# Antibody design against a Bacteroidales DUF7352 domain-containing protein

Target sequence: MKKIYKYTLQIEDKQTLKLPEGSKILSVAEQNNSIVLYALVNTATENVEHVSILIHGTGHPADDVEDYTFLGTVKLYGGDLMFHVFYKKI

Starting antibody Fv: VH: EVQLLESGGGVVQPGGSLRLSCAASGFEFDDYENNWVRQAPGRGLEWVSAIINEEDGTYYADSVKGRFTISRDNSKNTLYLQMNSLRAEDTAVYYCAKFALYDNSSNSDGDRDYWGQGTLVTVSS VL: DIVMTQSPLSLPVTPGEPASISCRSSQSLVGRDGTNFVDWYLQKPGQSPQLLIYLSRNRASGVPDRFSGSGSGTDFTLKISRVEAEDVGVYYCMQDFSMRLTFGQGTRLEIK

A model of the two together, with the target as the first chain:
Amino acid sequence: MKKIYKYTLQIEDKQTLKLPEGSKILSVAEQNNSIVLYALVNTATENVEHVSILIHGTGHPADDVEDYTFLGTVKLYGGDLMFHVFYKKI
Amino acid sequence: EVQLLESGGGVVQPGGSLRLSCAASGFEFDDYENNWVRQAPGRGLEWVSAIINEEDGTYYADSVKGRFTISRDNSKNTLYLQMNSLRAEDTAVYYCAKFALYDNSSNSDGDRDYWGQGTLVTVSS
Amino acid sequence: DIVMTQSPLSLPVTPGEPASISCRSSQSLVGRDGTNFVDWYLQKPGQSPQLLIYLSRNRASGVPDRFSGSGSGTDFTLKISRVEAEDVGVYYCMQDFSMRLTFGQGTRLEIK
């Protein structure tokens, strides 16, 4: 069975998630002044894959995103904070 | 500041049941993968179970599947392990653990794991 | 399950001397970008385990630089350049390549 799971990200420039093998990363959004990631996952597998996540503010160095896939931009509470989220399966 | 505290261990007979609890302070369980790991007396570490999200992301070692159930109560910030049909080989100290997030930046809190002090479960006739 | 095999199981060391612990996995632990999903833990006497090395070679926060990790694929090594009395305990490798985590048997390091 496939389901959409929500993963709350840390507000950090680099982190790793464990997802069920074969997951499809869908989107990011703001929720409760946090960044959440949605993925389509297969709940029947016990195998995992690791996903590296990069989060950069507008205007900050981003040389490390060249081999990542852009996922989306999230505006956090206060309106002045724009975060750009990237991922790579590792 | 971050603490994990296990409770609920004790002595039971084979076939009995126990429920272990792990209370967290200093962080929210629902933001992290949460694990149970056990260590039989004089033996090495053995992973038991994990829960990775709010819905149904639960995983078990083969040795406990069908007998143990991991769960989480976010309103109490507490992780649980319901252990049924206990066997002598389940005798161990049970730890709850939050494993490190991998972080290549200088954020030290993101590359740290946390373990409780453990609670002893003894299964004997 | 992925089997993690440690060697040696007992490691008496003279203070100030180097130590080396080997860990071999039953299958490759290399991810898509070359990352090796092996962590090392130390359990000091009477304590819970603590992380030393993550992803084969990265020291966790607060871990002295005399600890280092290396290896790739199926063969991994933890080295201590100069053993100190506080390093006594049991060292475990663990694979985080699969959701079903497995530990090595442990290596007991003692001062002789």

The binder's heavy-chain and light-chain residues are marked HC and LC and numbered sequentially along each chain; unmarked residues are the target's.

The starting site spans strands and nearby loops. The heavy chain rests on Y5, T8, Q10 and T16, the light chain on V48, H50 and I90, and both form salt bridges with K18 and E46. All structures and binding changes here are computed, not measured.

## Round 1: LC R32N + LC F37Q

The predicted interaction with the target suffers under LC R32N + LC F37Q. In CDR-L1, LC R32 pairs with E49 and lies against K89 and I90, while LC F37 covers H50 and I90. The variant cannot be placed reliably. Losing a charge pair or an aromatic face could each be costly, and this round cannot separate them.

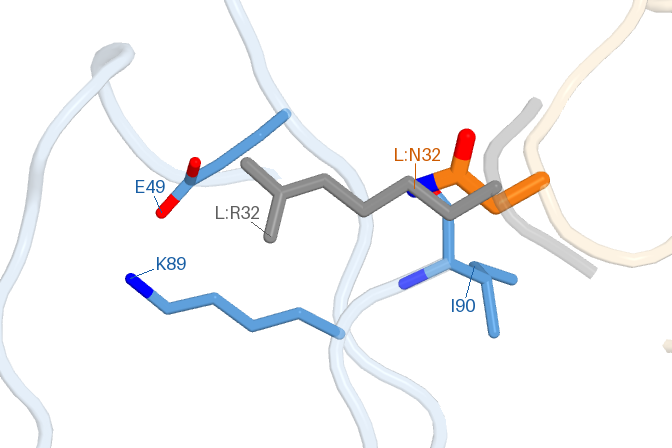
LC R32N near E49, K89 and I90, with the old side chain gray, the new one orange and target residues blue. Here and below, any dashes link polar atoms that lie close in one sampled model; the text goes by what most predictions agree on, which may be fewer bonds.

## Round 2: HC D31N + HC D103A

The HC D31N + HC D103A variant is predicted to bind more strongly and becomes the running best. In CDR-H1, HC N31 only grazes T8, where the aspartate packed. In CDR-H3, HC D103 skims K14, and the alanine skims E12, K14 and Q15. HC Y32 also shifts from Q10 to Y7 and L17. Shedding negative charge near E12 may help, but neither change is tested alone.

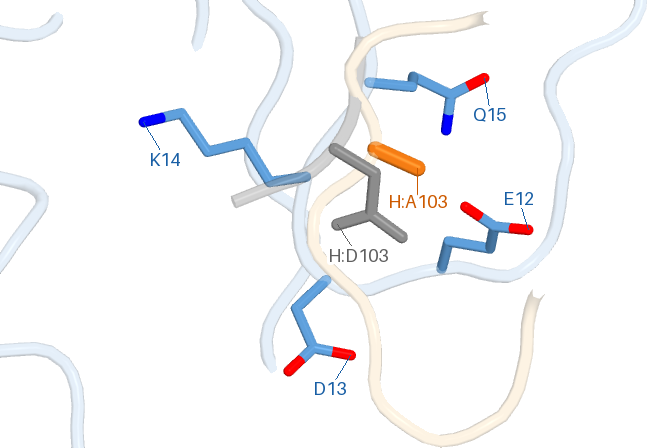
HC D103A beside E12, D13, K14 and Q15.

## Round 3: HC I52F

Compared with the running best, the binder carrying HC I52F shows a predicted loss of affinity. The CDR-H2 isoleucine packs against Y7, and with phenylalanine no dependable pose emerges. The larger, rigid ring may not fit there.

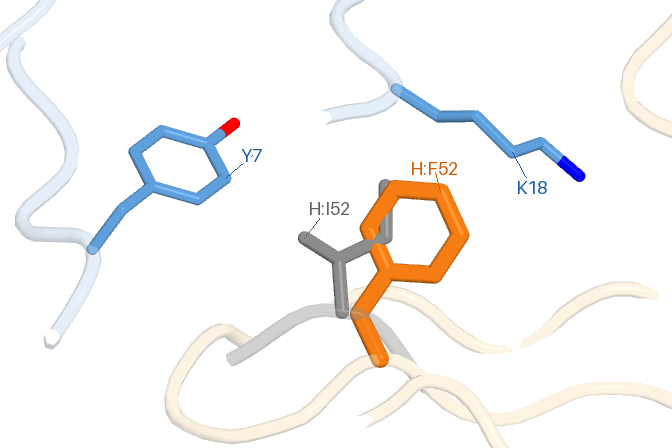
HC I52F with Y7 and K18.

## Round 4: LC G31V

With LC G31V, the modelled interaction benefits greatly, and the change is kept. The CDR-L1 glycine hardly reaches I90, whereas valine sits against both H50 and I90, plausibly filling a gap with a compact nonpolar group. The heavy chain resettles too: HC N31 and HC Y102 meet Q10, and HC N53 meets Y7, while HC Y32 leaves Y7 and L17 and HC L101 loses a backbone hydrogen bond to T16.

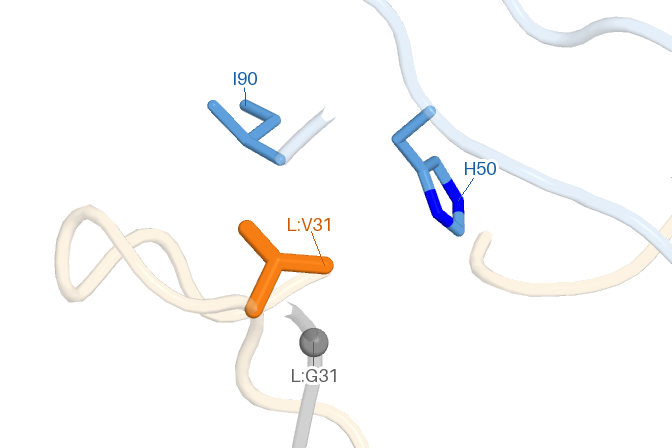
LC G31V next to H50 and I90.

## Round 5: HC G57L

The HC G57L variant is expected to bind more strongly and is carried forward. This CDR-H2 glycine only brushes Y5. Leucine lies against Y5 and P20, whose rings suit a hydrophobic partner, and that added burial likely explains the gain. Elsewhere, LC D96 gains a backbone hydrogen bond to K18, and HC N53 eases off Y7.

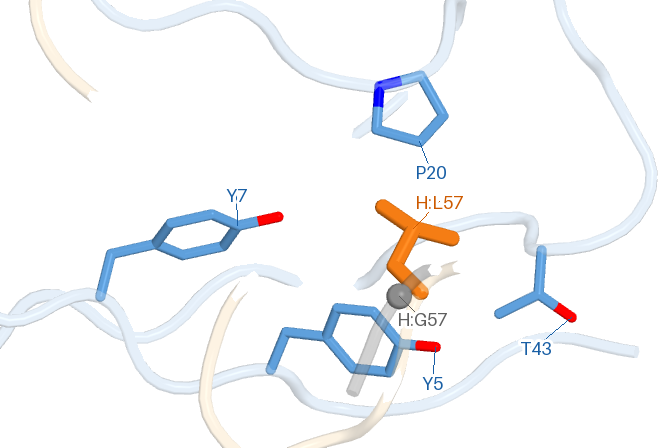
HC G57L among Y5, Y7, P20 and T43.

## Round 6: HC Y102T

Against the running best, HC Y102T brings a computed gain in affinity and is adopted. The CDR-H3 tyrosine hydrogen-bonds to the T8 backbone and spreads over T8, L9, Q10, Q15 and L17. Threonine instead hydrogen-bonds to Q10 and Q15 and nestles against Q15, T16 and L17. HC L101 now reaches Y7, and HC N104 reaches Q15. A short hydroxyl side chain seems to match the glutamine amides while letting the loop settle closer.

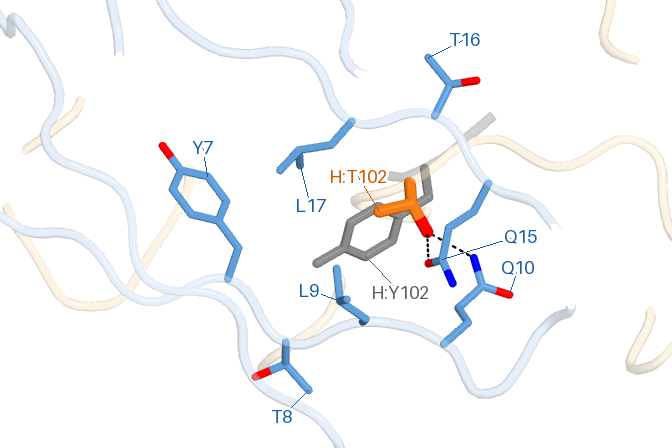
HC Y102T with Y7, T8, L9, Q10, Q15, T16 and L17.

## Round 7: HC D56K

The predicted interaction is essentially unaffected by HC D56K, so the running best stands. The CDR-H2 aspartate makes only glancing contact with Y5, and lysine finds no lasting partner. The position appears too peripheral for its charge to matter.

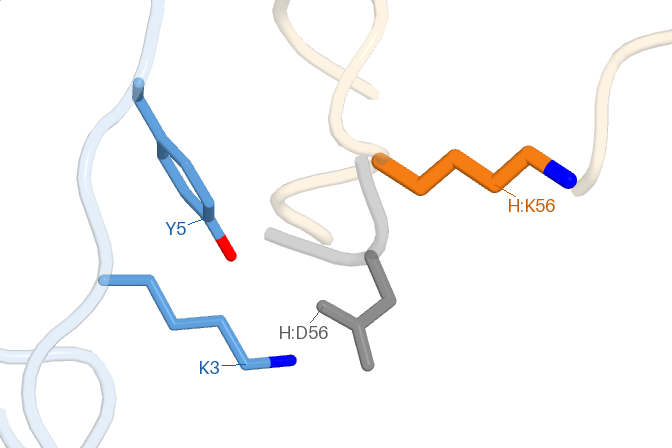
HC D56K near K3 and Y5.

## Round 8: HC N31G

The HC N31G variant is predicted to bind about as strongly and is not kept. Asparagine rests on T8, which glycine scarcely reaches, while HC N104 picks up contact with E12. This CDR-H1 side chain seems to contribute little.

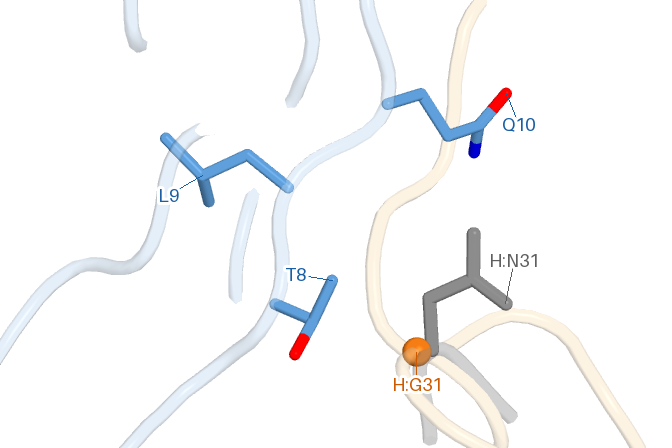
HC N31G beside T8, L9 and Q10.

## Round 9: LC V31Y

Relative to the running best, the binder carrying LC V31Y shows a large predicted loss of affinity. Valine fits against H50 and I90, but the tyrosine variant has no trustworthy placement. Together with round 4, this suggests a small space that glycine underfills and tyrosine overfills.

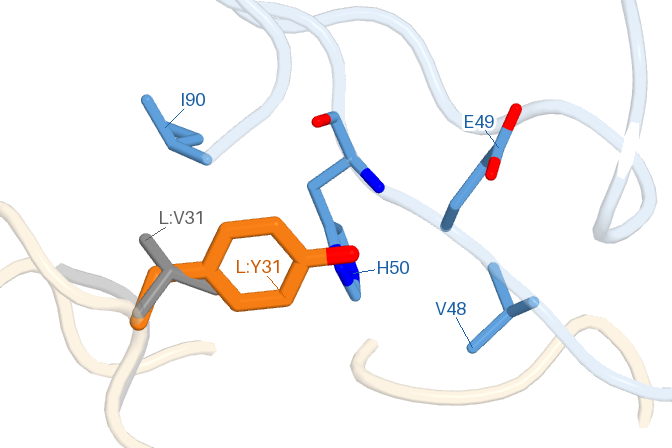
LC V31Y laid onto the earlier design's pose, with V48, E49, H50 and I90.

## Round 10: HC N53E + LC R100K

With HC N53E + LC R100K, the modelled interaction is about the same, and neither change is retained. In CDR-H2, the asparagine skims Y5, K6 and Y7, whereas glutamate packs on Y5 and hydrogen-bonds to the K6 backbone. HC I52 gains contact with Y7, but HC E54 loses its salt bridge to K6. In CDR-L3, lysine preserves the arginine's salt bridge to E46. Gains and losses may cancel.

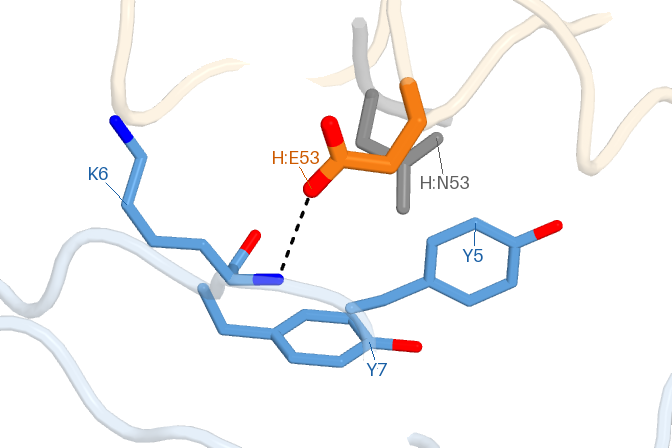
HC N53E alongside Y5, K6 and Y7.

## Round 11: LC R100P

The LC R100P variant is expected to bind far less strongly. Proline gives up the E46 salt bridge and makes no stable contact of its own. Backbone hydrogen bonds from LC D96 to K18 and from HC T102 to Q10 also disappear, as does the contact of HC T102 with T16. Since the lysine variant holds up in the predictions, the positive charge may matter, though proline could also distort CDR-L3.

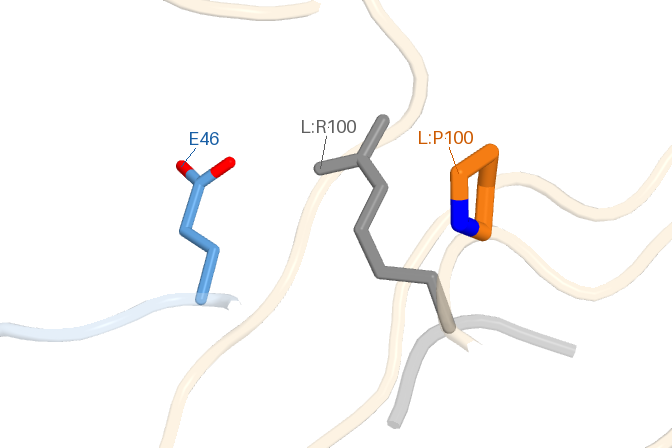
LC R100P and E46.

## Round 12: HC Y59R

In comparison to the running best, HC Y59R gives a computed loss of affinity. Arginine keeps this CDR-H2 tyrosine's packing on E46 and adds a hydrogen bond to the T45 backbone, but forms no salt bridge with E46. Meanwhile, HC E33 loses its pairing with K18 and HC E54 its pairing with K6, which may outweigh the new bond.

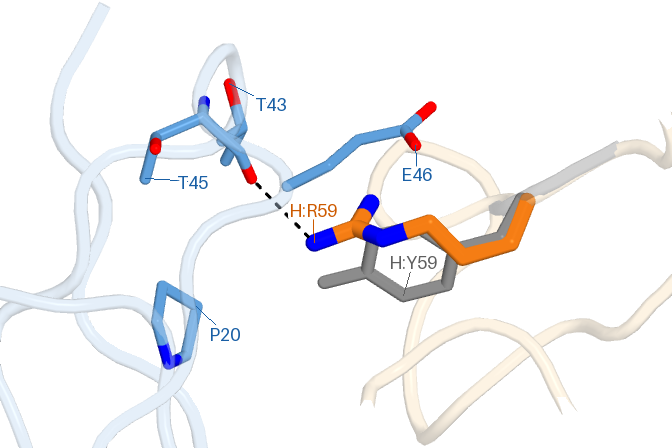
HC Y59R near P20, T43, T45 and E46.

## Round 13: HC L101Y

The predicted interaction suffers with HC L101Y. The CDR-H3 leucine lies against Y7. Tyrosine extends that contact to T8, but the salt bridge between HC E33 and K18 is lost. The bulkier ring may disturb the surrounding fit.

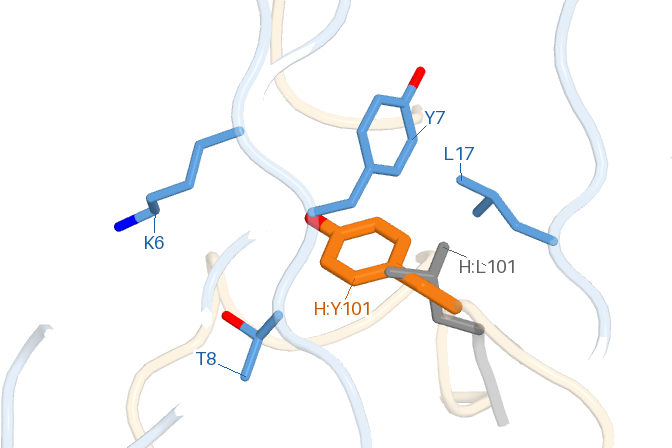
HC L101Y with K6, Y7, T8 and L17.

## Round 14: HC N104L + LC M99R

The HC N104L + LC M99R variant is expected to bind about as strongly and is set aside. In CDR-H3, leucine trades a Q10 hydrogen bond and Q15 contact for packing on Q10 and E12. In CDR-L3, arginine abandons methionine's contacts with K18, L19, P20 and V48 and brings a like charge near K18. HC E33 loses its K18 salt bridge, and LC F97 leaves V48. These mostly unfavorable shifts do not explain the even result.

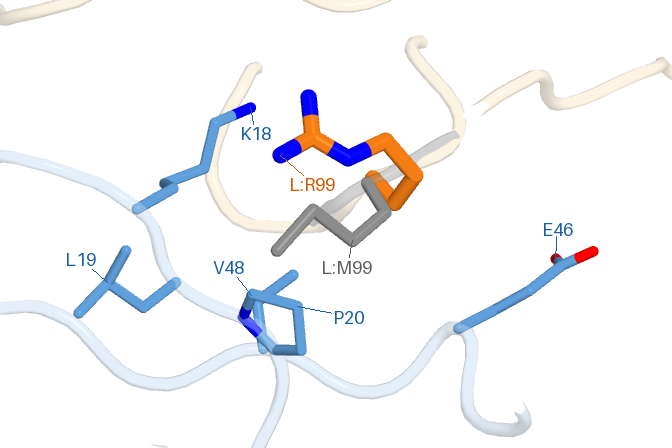
LC M99R among K18, L19, P20, E46 and V48.

## Round 15: LC D96Y

Compared with the running best, LC D96Y shows no clear change in predicted affinity and is not adopted. Tyrosine loses this CDR-L3 aspartate's salt bridge to K18 but retains the backbone hydrogen bond, and HC N104 gains contact with E12. The charge seems dispensable, perhaps because HC E33 also pairs with K18.

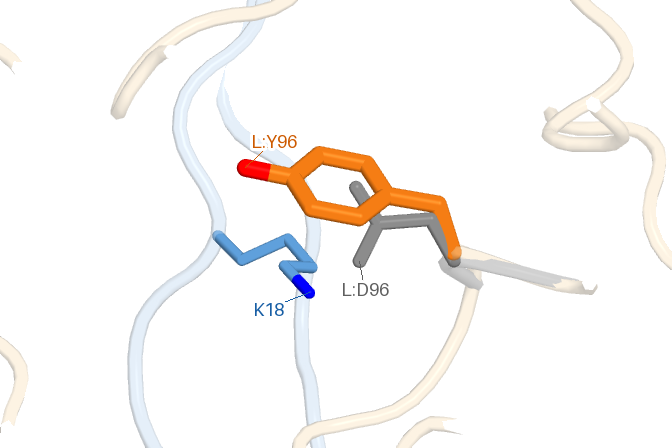
LC D96Y beside K18.

## Round 16: LC M99F

The modelled interaction is much the same with LC M99F, and the running best stays. Phenylalanine covers K18, L19, P20 and V48 just as methionine does, so this largely nonpolar patch appears to accept either shape.

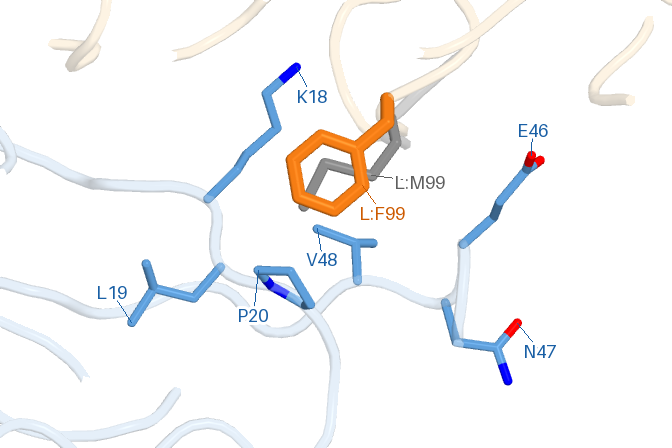
LC M99F with K18, L19, P20, E46, N47 and V48.

## The resulting design

The best design overall comes from round 6 and carries HC D31N + HC G57L + HC Y102T + HC D103A + LC G31V. It is predicted to bind far more strongly than the start, with a confidently modelled interface.

Final sequence: VH: EVQLLESGGGVVQPGGSLRLSCAASGFEFDNYENNWVRQAPGRGLEWVSAIINEEDLTYYADSVKGRFTISRDNSKNTLYLQMNSLRAEDTAVYYCAKFALTANSSNSDGDRDYWGQGTLVTVSS VL: DIVMTQSPLSLPVTPGEPASISCRSSQSLVVRDGTNFVDWYLQKPGQSPQLLIYLSRNRASGVPDRFSGSGSGTDFTLKISRVEAEDVGVYYCMQDFSMRLTFGQGTRLEIK

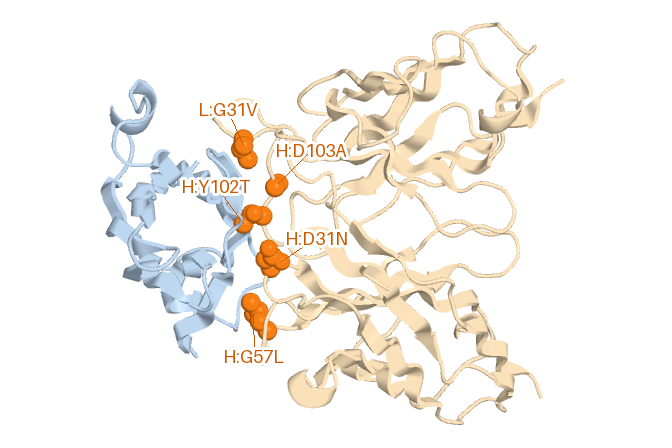
The final complex, with the target pale blue, the binder pale orange and side chains that differ from the start as orange spheres.

## What the predictions favor

The predictions favor nonpolar side chains of modest size where the target offers ring or aliphatic surface: valine at LC 31 against H50 and I90, and leucine at HC 57 against Y5. Along Q10, Q15 and T16, they favor a small hydrogen-bonding residue, threonine at HC 102, whose neighbor HC A103 bonds to the T16 backbone. E46 appears to want a positive partner at LC 100. Methionine or phenylalanine serves at LC 99, while HC 31, HC 56 and the charge at LC 96 look flexible.

They disfavor aromatic bulk at LC 31, HC 52 and HC 101, proline at LC 100, arginine at HC 59, and replacing LC R32 and LC F37 together with amides. The salt bridges from HC E33 to K18 and HC E54 to K6 are worth watching, although each is also lost in a variant with no predicted penalty.